# Editing a nanobody against a ChrR-like cupin domain

Target, a ChrR-like cupin domain-containing protein from Pseudomonadota: MRFSMNNKNTPPVLDALLIEALATASPAEAPSADASARMREQLFQRVHQPAADYLFVHSHQGDWVRLRRGISQKLLREDAQTRSFLLRMEPGSRLPPHDHALDEEALVLEGDATINGVLCHAGDYHLAPHGKPHDWLTTESGCLLFIRGAADRHAR

Starting nanobody, numbered sequentially along the chain: QVQLQESGGGLVEAGGSLRLSCLGSGLVSRLDLEGWFRQAPGKEREFVASINSKSGSTNYADSVKGRFTISRDNAKNTVYLQMSSLKPEDTAVYYCAGGGIFFPAVWGQGTQVTVSS

The predicted pose of the binder on its target:
Amino acid sequence: MRFSMNNKNTPPVLDALLIEALATASPAEAPSADASARMREQLFQRVHQPAADYLFVHSHQGDWVRLRRGISQKLLREDAQTRSFLLRMEPGSRLPPHDHALDEEALVLEGDATINGVLCHAGDYHLAPHGKPHDWLTTESGCLLFIRGAADRHAR
Amino acid sequence: QVQLQESGGGLVEAGGSLRLSCLGSGLVSRLDLEGWFRQAPGKEREFVASINSKSGSTNYADSVKGRFTISRDNAKNTVYLQMSSLKPEDTAVYYCAGGGIFFPAVWGQGTQVTVSS
């Protein structure tokens, strides 16, 4: 699906990207067995972590979830204030400017990422202050990022 | 972690009106955008309307502009699609969907809208 652009109106970039991502996803088709299998896997992983005061997520653990074409996420942890996750971006994918409720940290683990116009490689770190939108995050060869940002509240 | 549930579908005569509702539960604040898609028998799913939960900006497919209005009640975590001047071509299963920059797509189960001539 594509939006037409004209002189007076362009859709906000984030809205257009999310509409396209929704348009390419399937309506709820996954059988309940697949959802049950994922829940059982997560439960078994927690049983094998005896140190209750510490959290370990080994590289083979956790579930990659596709957010949209070329972008996948693995949640590492979340509490009431913040969450930490990995973001895997295929070559040429882009992350649009967006607002953050708290400062958003990004550490490049693999590949390349251009963040606010600055090329970053593995080991490079970026902090996006809350309330200050940044430019697109892009990758030419693909990247793996660690990201920490605000958690959202559960709706009741 | 986010569930969407549609309601309000049914049978209506051409020229009539119908309001669809999409109730969100769970971590709904992670959604940046919510909207409606529809799928008629034998056709591909198509975009109908969207609303950004943060900015309030709206978008509409050309086929529904001027006839459909999307809105959101933040206190109720509910998105509405007010449909008026309905045509037989609007007959479809209507799906509520949502997503975010760091949150994957979620979909409701769909609600049937049938417009009779």

All structures and binding outcomes here come from computation, not experiment.

## Round 1: Ser50Lys/Ala105Asp

Binder Ser50 in CDR2 rests against target Ile19, while Ala105 in CDR3 grazes target Leu22, Ala25 and Leu67. With Ser50Lys/Ala105Asp, the binder is predicted to fall far short of the current lead, the starting design.

No reliable pose emerges. Both edits put charge beside hydrophobic side chains, where shedding water is probably costly.

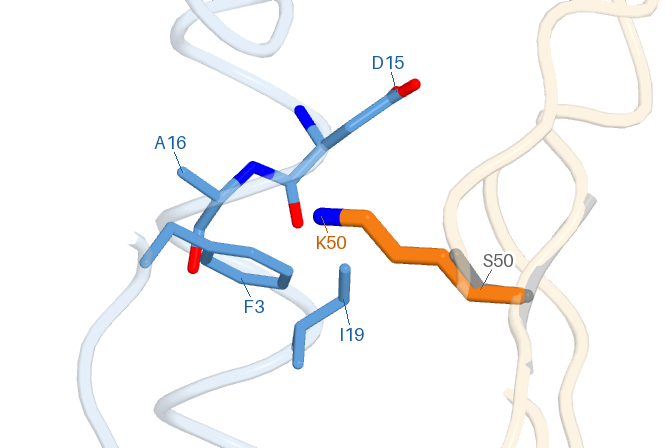
Ser50Lys laid onto the earlier pose, with the old side chain gray, the new one orange and target Phe3, Asp15, Ala16 and Ile19 blue. Each close-up shows one of several predicted models, with close polar atoms joined by dashes; a bond that most other predictions lack is treated as absent in the text.

## Round 2: Gly26Pro/Gly98Ser

Binder Gly26 in CDR1 shares a backbone hydrogen bond with target Ala155, and Gly98 in CDR3 brushes target Leu22. Predicted verdict: roughly neutral for binding, so the current lead stays.

Pro26 has no stable contact, and Ser98 still only brushes target Leu22. Binder Phe102 gains a backbone hydrogen bond to target Arg83, perhaps offsetting bonds lost by binder Arg45 and Ser57.

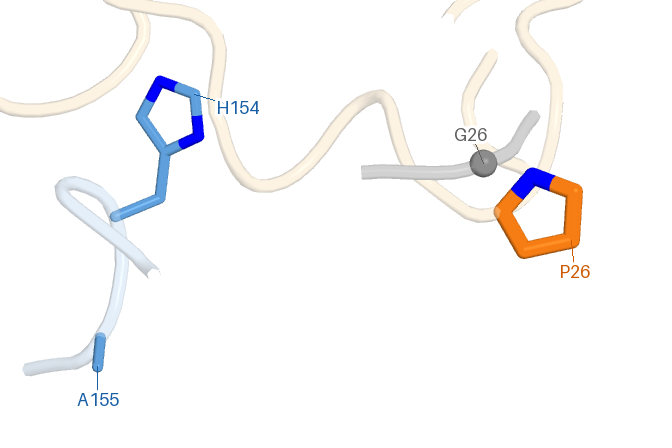
Gly26Pro beside target His154 and Ala155.

## Round 3: Arg30Phe/Ile101Arg

Binder Arg30 in CDR1 forms a salt bridge with target Glu78, near Arg83 and Asp152. Binder Ile101 in CDR3 nestles among target Leu14, Leu95, Pro96 and His98. Against the current lead, Arg30Phe/Ile101Arg is predicted to make a far poorer binder.

The variant cannot be placed confidently. Removing a charge pair or pushing arginine into a largely nonpolar site could each be responsible.

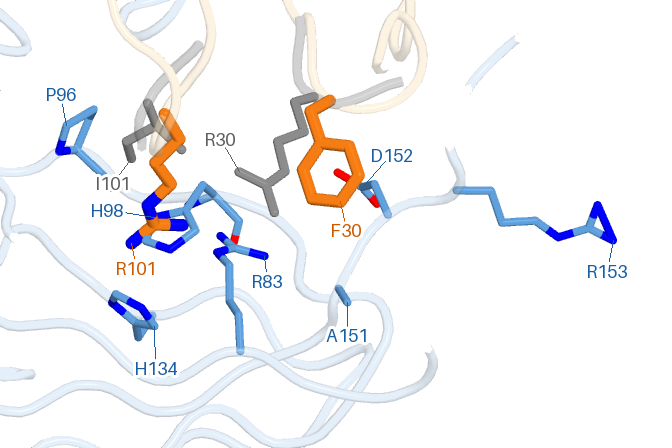
Ile101Arg and Arg30Phe laid onto the earlier pose, near target Arg83, Pro96, His98 and Asp152.

## Round 4: Ser57Gly/Gly100Thr

Binder Ser57 in CDR2 hydrogen-bonds to target Asp15, and Gly100 in CDR3 lightly touches target Leu18 and Arg68. Bottom line on Ser57Gly/Gly100Thr: much poorer predicted binding.

There is no dependable pose to inspect. Gly57 lacks the bonding hydroxyl, and branched threonine may not fit the space or backbone shape available at binder position 100.

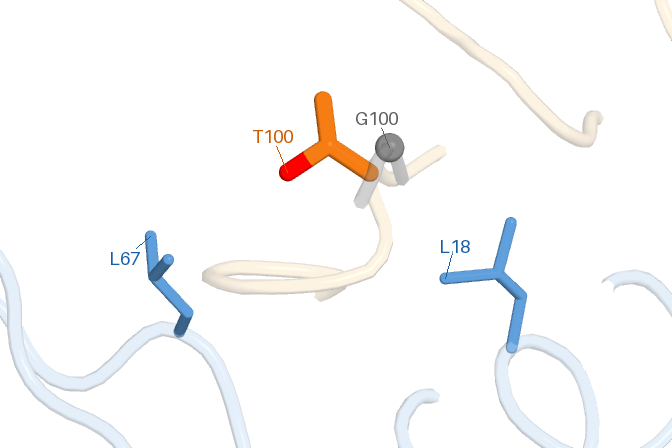
Gly100Thr laid onto the earlier pose, near target Leu18 and Leu67.

## Round 5: Leu33Ile/Gly98Ile

Binder Leu33 in CDR1 lies against the helical target residues Asp15, Leu18 and Ile19, while binder Gly98 just reaches target Leu22. Assessed together, the edits are predicted to underperform the current lead.

The pose is uncertain. Isoleucine branches close to the backbone and may crowd the helix from either position, despite its suitable hydrophobicity.

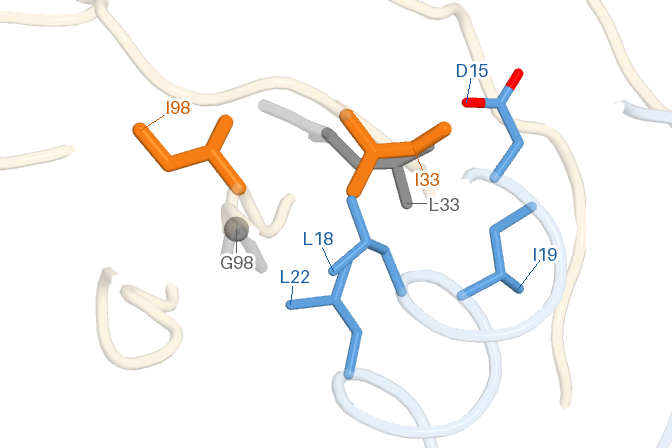
Leu33Ile and Gly98Ile with target Asp15, Leu18, Ile19 and Leu22.

## Round 6: Ser29Asn/Phe102Tyr

Binder Ser29 in CDR1 hydrogen-bonds to the backbone of target Arg153. Phe102 in CDR3 occupies a pocket of target Phe85, Leu87, Leu95, His98, Glu104 and Ile147. Predicted verdict: stabilizing for binding, and this variant becomes the current lead.

Tyr102 keeps most of the packing and adds a hydrogen bond to target Glu104, while Asn29 leans on target Asp152. A hydroxyl plausibly suits a greasy pocket containing a carboxylate, though either edit could supply the gain.

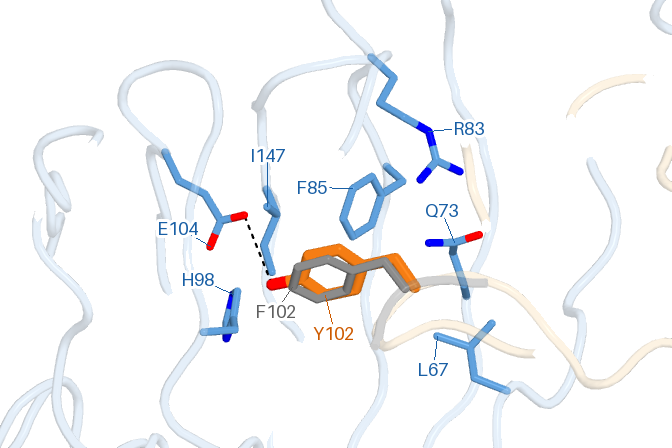
Phe102Tyr among target Leu67, Gln73, Phe85, His98, Glu104 and Ile147.

## Round 7: Leu31Tyr/Leu33Phe

In the binder's CDR1, Leu31 bonds through its backbone to target His154, and Leu33 meets target Asp15, Leu18 and Ile19. Against the current lead, Leu31Tyr/Leu33Phe is expected to leave a much weaker binder.

No trustworthy pose results. The aromatic rings may be too bulky, particularly where leucine already fits against the helix.

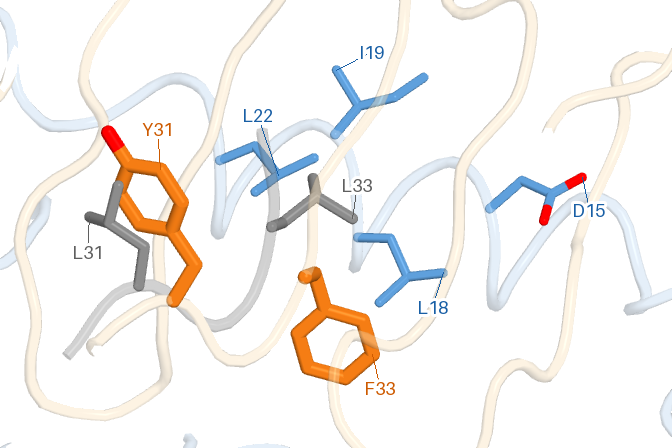
Leu33Phe and Leu31Tyr with target Asp15, Leu18, Ile19 and Leu22.

## Round 8: Asp32Leu/Gly99Lys

Binder Asp32 in CDR1 touches target Leu14 and forms a salt bridge with target Arg153. Gly99 in CDR3 skims target Leu18 and Leu22. Bottom line on Asp32Leu/Gly99Lys: far poorer computed binding.

The new contacts cannot be read reliably. Leucine cannot keep the salt bridge, and lysine brings charge toward target leucines, so both are plausible liabilities.

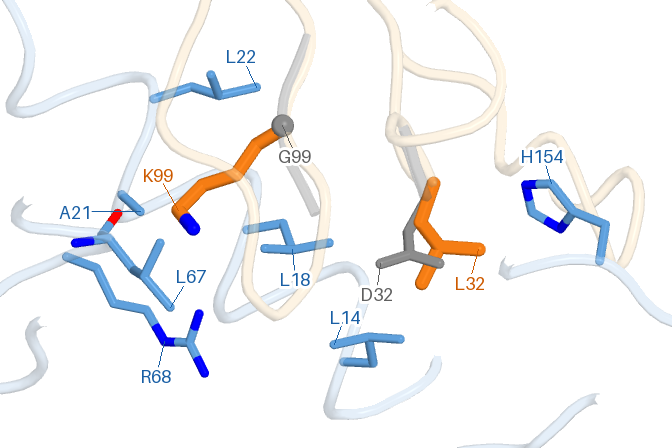
Asp32Leu and Gly99Lys laid onto the earlier pose, near target Leu14, Leu18, Leu22 and Arg68.

## Round 9: Asn52His/Gly98Leu

Binder Asn52 in CDR2 hydrogen-bonds to target Asp15, and binder Gly98 makes glancing contact with target Leu22. Assessed with Asn52His/Gly98Leu, the binder is predicted to trail the current lead by a wide margin.

Its placement is unresolved. Histidine may miss asparagine's bonding geometry. Binder position 98 may also be short of room, since serine appears in a neutral pair but isoleucine and leucine in losing ones.

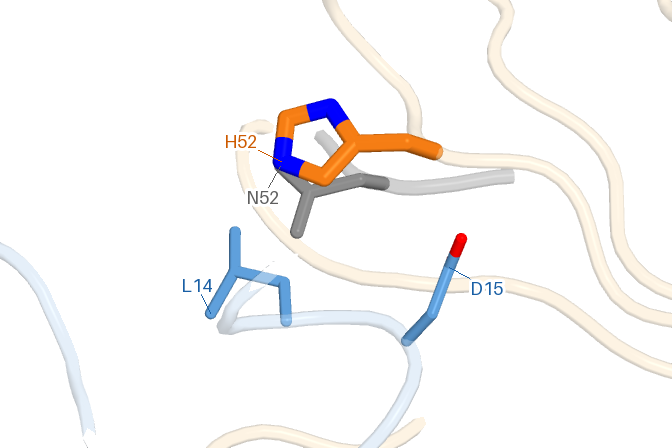
Asn52His beside target Leu14 and Asp15.

## Round 10: Arg30Asn/Ser57Arg

Binder Arg30 pairs with target Glu78 and bonds to the backbone of target Ala151. Binder Ser57 now only grazes target Pro12 and Asp15. Predicted verdict: destabilizing for binding.

Asn30 touches target Asp152 but makes neither bond, and Arg57 rests on target Pro12. Binder Asp32 also loses its salt bridge to target Arg153, so weaker charge pairing along CDR1 is a likely cause.

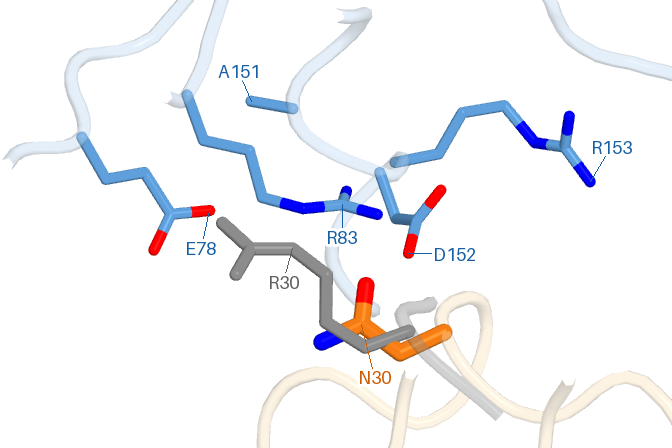
Arg30Asn with target Glu78, Arg83, Ala151 and Asp152.

## Round 11: Phe103Tyr/Ala105Pro

In the binder's CDR3, Phe103 brushes target Leu67, and Ala105 sits loosely by target Leu22, Ala25, Pro31 and Leu67. Against the current lead, Phe103Tyr/Ala105Pro is predicted to give a better binder, and both edits carry forward.

Pro105 settles against target Leu22 and Ala25, while Tyr103 remains peripheral. Binder Asn29 also gains contact with target Arg156. Proline may fill a nonpolar gap and stiffen the loop, although its effect is not isolated.

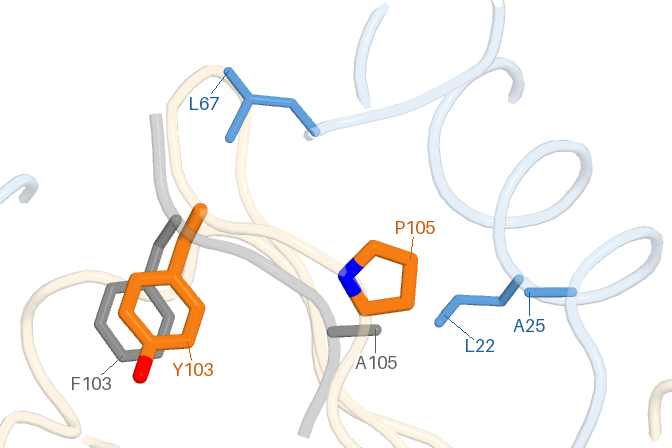
Ala105Pro and Phe103Tyr with target Leu22, Ala25 and Leu67.

## Round 12: Arg30Ser/Lys54Arg

Binder Arg30 engages target Glu78 and Ala151. Lys54 in CDR2 forms a salt bridge with target Asp99 and touches target His154. Bottom line on Arg30Ser/Lys54Arg: poorer predicted binding.

Arg54 preserves its salt bridge. Ser30 keeps the bond to the target's Ala151 backbone but loses Glu78, which again suggests that this charge pair matters.

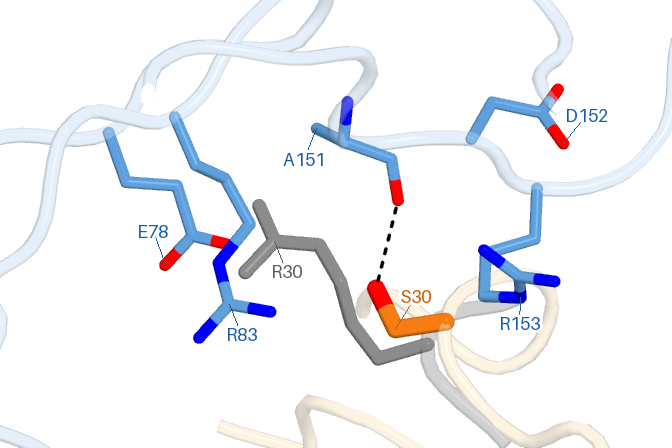
Arg30Ser with target Glu78, Arg83, Ala151 and Asp152.

## Round 13: Lys54Gly/Gly99Thr

Binder Lys54 contacts target Asp99 and His154, while binder Gly99 scarcely reaches target Leu18. Assessed with Lys54Gly/Gly99Thr, the binder is predicted to outperform the current lead and takes its place.

Thr99 fits against target Leu18 and Leu22, and binder Ser57 and Asn59 gain hydrogen bonds to target Asp15. Gly54 gives up the salt bridge, which seems dispensable here. Compact, uncharged threonine plausibly suits the helix better than the lysine of round 8, but the gain belongs to the pair.

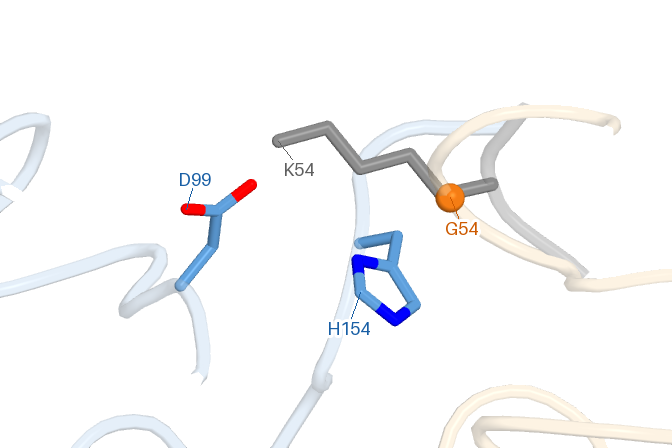
Lys54Gly beside target Asp99 and His154.

## Round 14: Arg30Gln/Pro104Trp

Binder Arg30 now bridges to both target Glu78 and Asp152, close to the like-charged target Arg83. Pro104 in CDR3 lies on target Val65 and Leu67. The computed verdict on this change is destabilizing for binding.

Gln30 hydrogen-bonds to target Arg83, and Trp104 extends the packing to target Ala30 and Pro31. These additions probably fail to repay the lost salt bridges, and removing proline may loosen the loop.

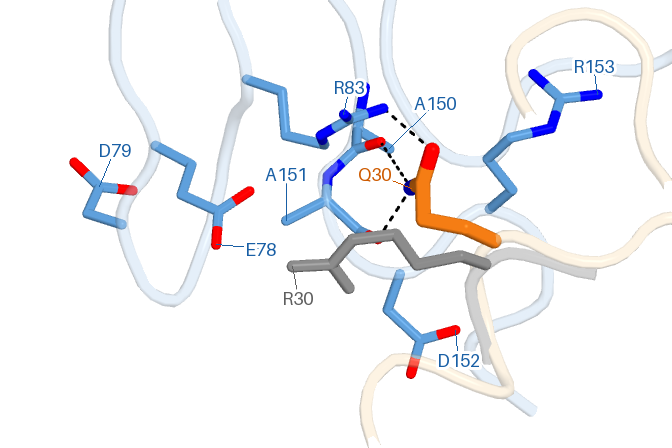
Arg30Gln with target Glu78, Arg83, Ala151, Asp152 and Arg153.

## Round 15: Ser53Met/Gly100Ser

Binder Ser53 in CDR2 hydrogen-bonds to target Arg156, and binder Gly100 skims target Leu18 and Arg68. Against the current lead, Ser53Met/Gly100Ser is predicted to leave a poorer binder.

Met53 loses that bond and only grazes target His154. Ser100 meets target Arg153, while binder Ile101 loses contact with it. The missing bond may matter, or, as round 4 also suggests, the loop may prefer glycine.

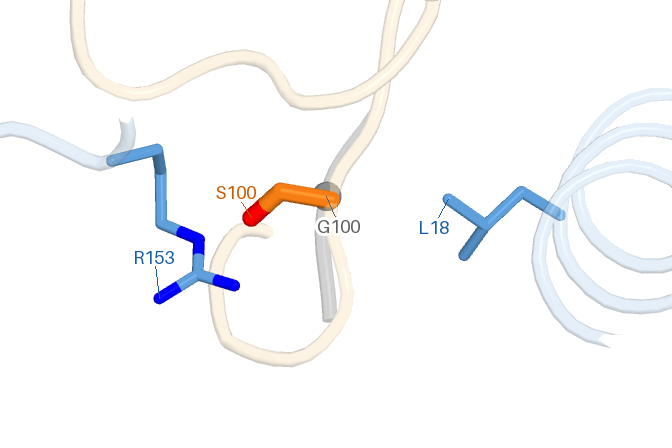
Gly100Ser with target Leu18 and Arg153.

## Round 16: Asn29Ser/Leu33Val

Binder Asn29 touches target Asp152 and hydrogen-bonds to target Arg153 and Arg156. Binder Leu33 covers target Asp15, Leu18 and Ile19. Bottom line on Asn29Ser/Leu33Val: weaker modelled binding.

Ser29 bonds to target Asp152 but releases Arg156, and Val33 no longer reaches target Ile19. Binder Ser57 and Asn59 lose their bonds to target Asp15. Both replacements may simply be too short.

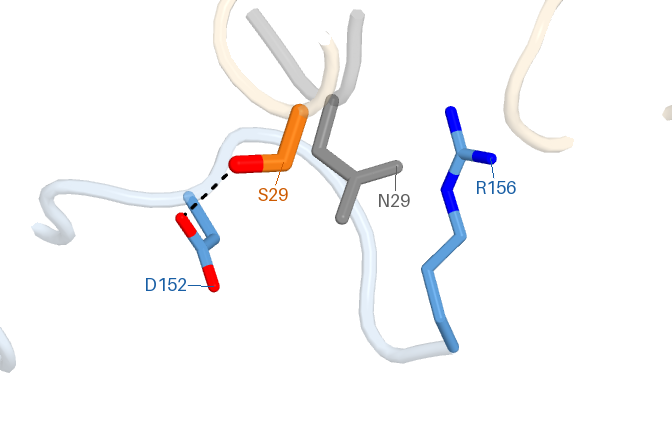
Asn29Ser beside target Asp152 and Arg156.

## Round 17: Asn29Asp/Pro104Ile

Binder Asn29 sits against target Asp152 and Arg156, and binder Pro104 against target Val65 and Leu67. Assessed together, the edits are predicted to underperform the current lead severely.

No credible pose is available to explain this. Asp29 could be repelled by target Asp152 despite the nearby arginines, and Ile104 lacks proline's backbone constraint.

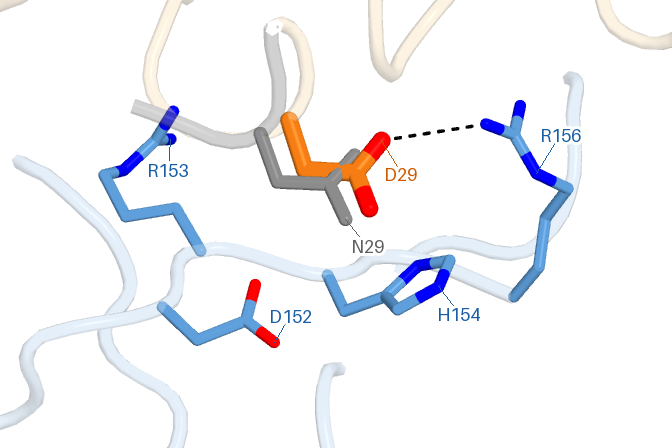
Asn29Asp with target Asp152, Arg153, His154 and Arg156.

## The resulting design and what the target favors

The best design is that of round 13, carrying Ser29Asn/Lys54Gly/Gly99Thr/Phe102Tyr/Phe103Tyr/Ala105Pro. It is predicted to bind far better than the start, with a confidently modelled interface.

Final sequence: QVQLQESGGGLVEAGGSLRLSCLGSGLVNRLDLEGWFRQAPGKEREFVASINSGSGSTNYADSVKGRFTISRDNAKNTVYLQMSSLKPEDTAVYYCAGTGIYYPPVWGQGTQVTVSS

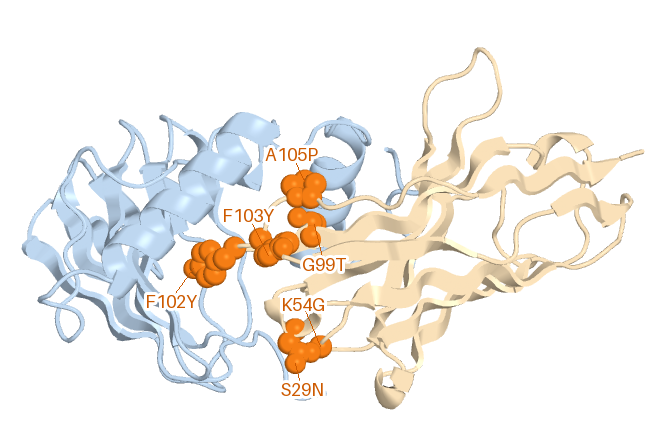
The whole final complex, with the target pale blue, the binder pale orange and side chains that differ from the start as orange spheres.

Because the edits come in pairs, preferences at single positions are inferences. Along the target's helical Leu18, Ile19 and Leu22, the predictions favor closely fitted, uncharged side chains: binder Leu33, Thr99 and Pro105, supported by the unedited framework residues Phe37, Phe47 and Trp107. Target Asp15 takes hydrogen bonds from binder Asn52, Ser57 and Asn59.

Around the target's pocket, they favor hydrophobic binder Ile101, Pro104 against target Val65 and Leu67, and an aromatic Tyr102 able to bond to target Glu104. On the charged surface, they favor binder Arg30 facing target Glu78 and Asp152, binder Asp32 facing target Arg153, and neutral polar binder Asn29 and Ser53 facing target Arg156.

The predictions argue against charge at binder positions 50, 99, 101 and 105, large side chains at 98, replacing Gly100, reshaping Leu33, and giving up the CDR1 salt bridges.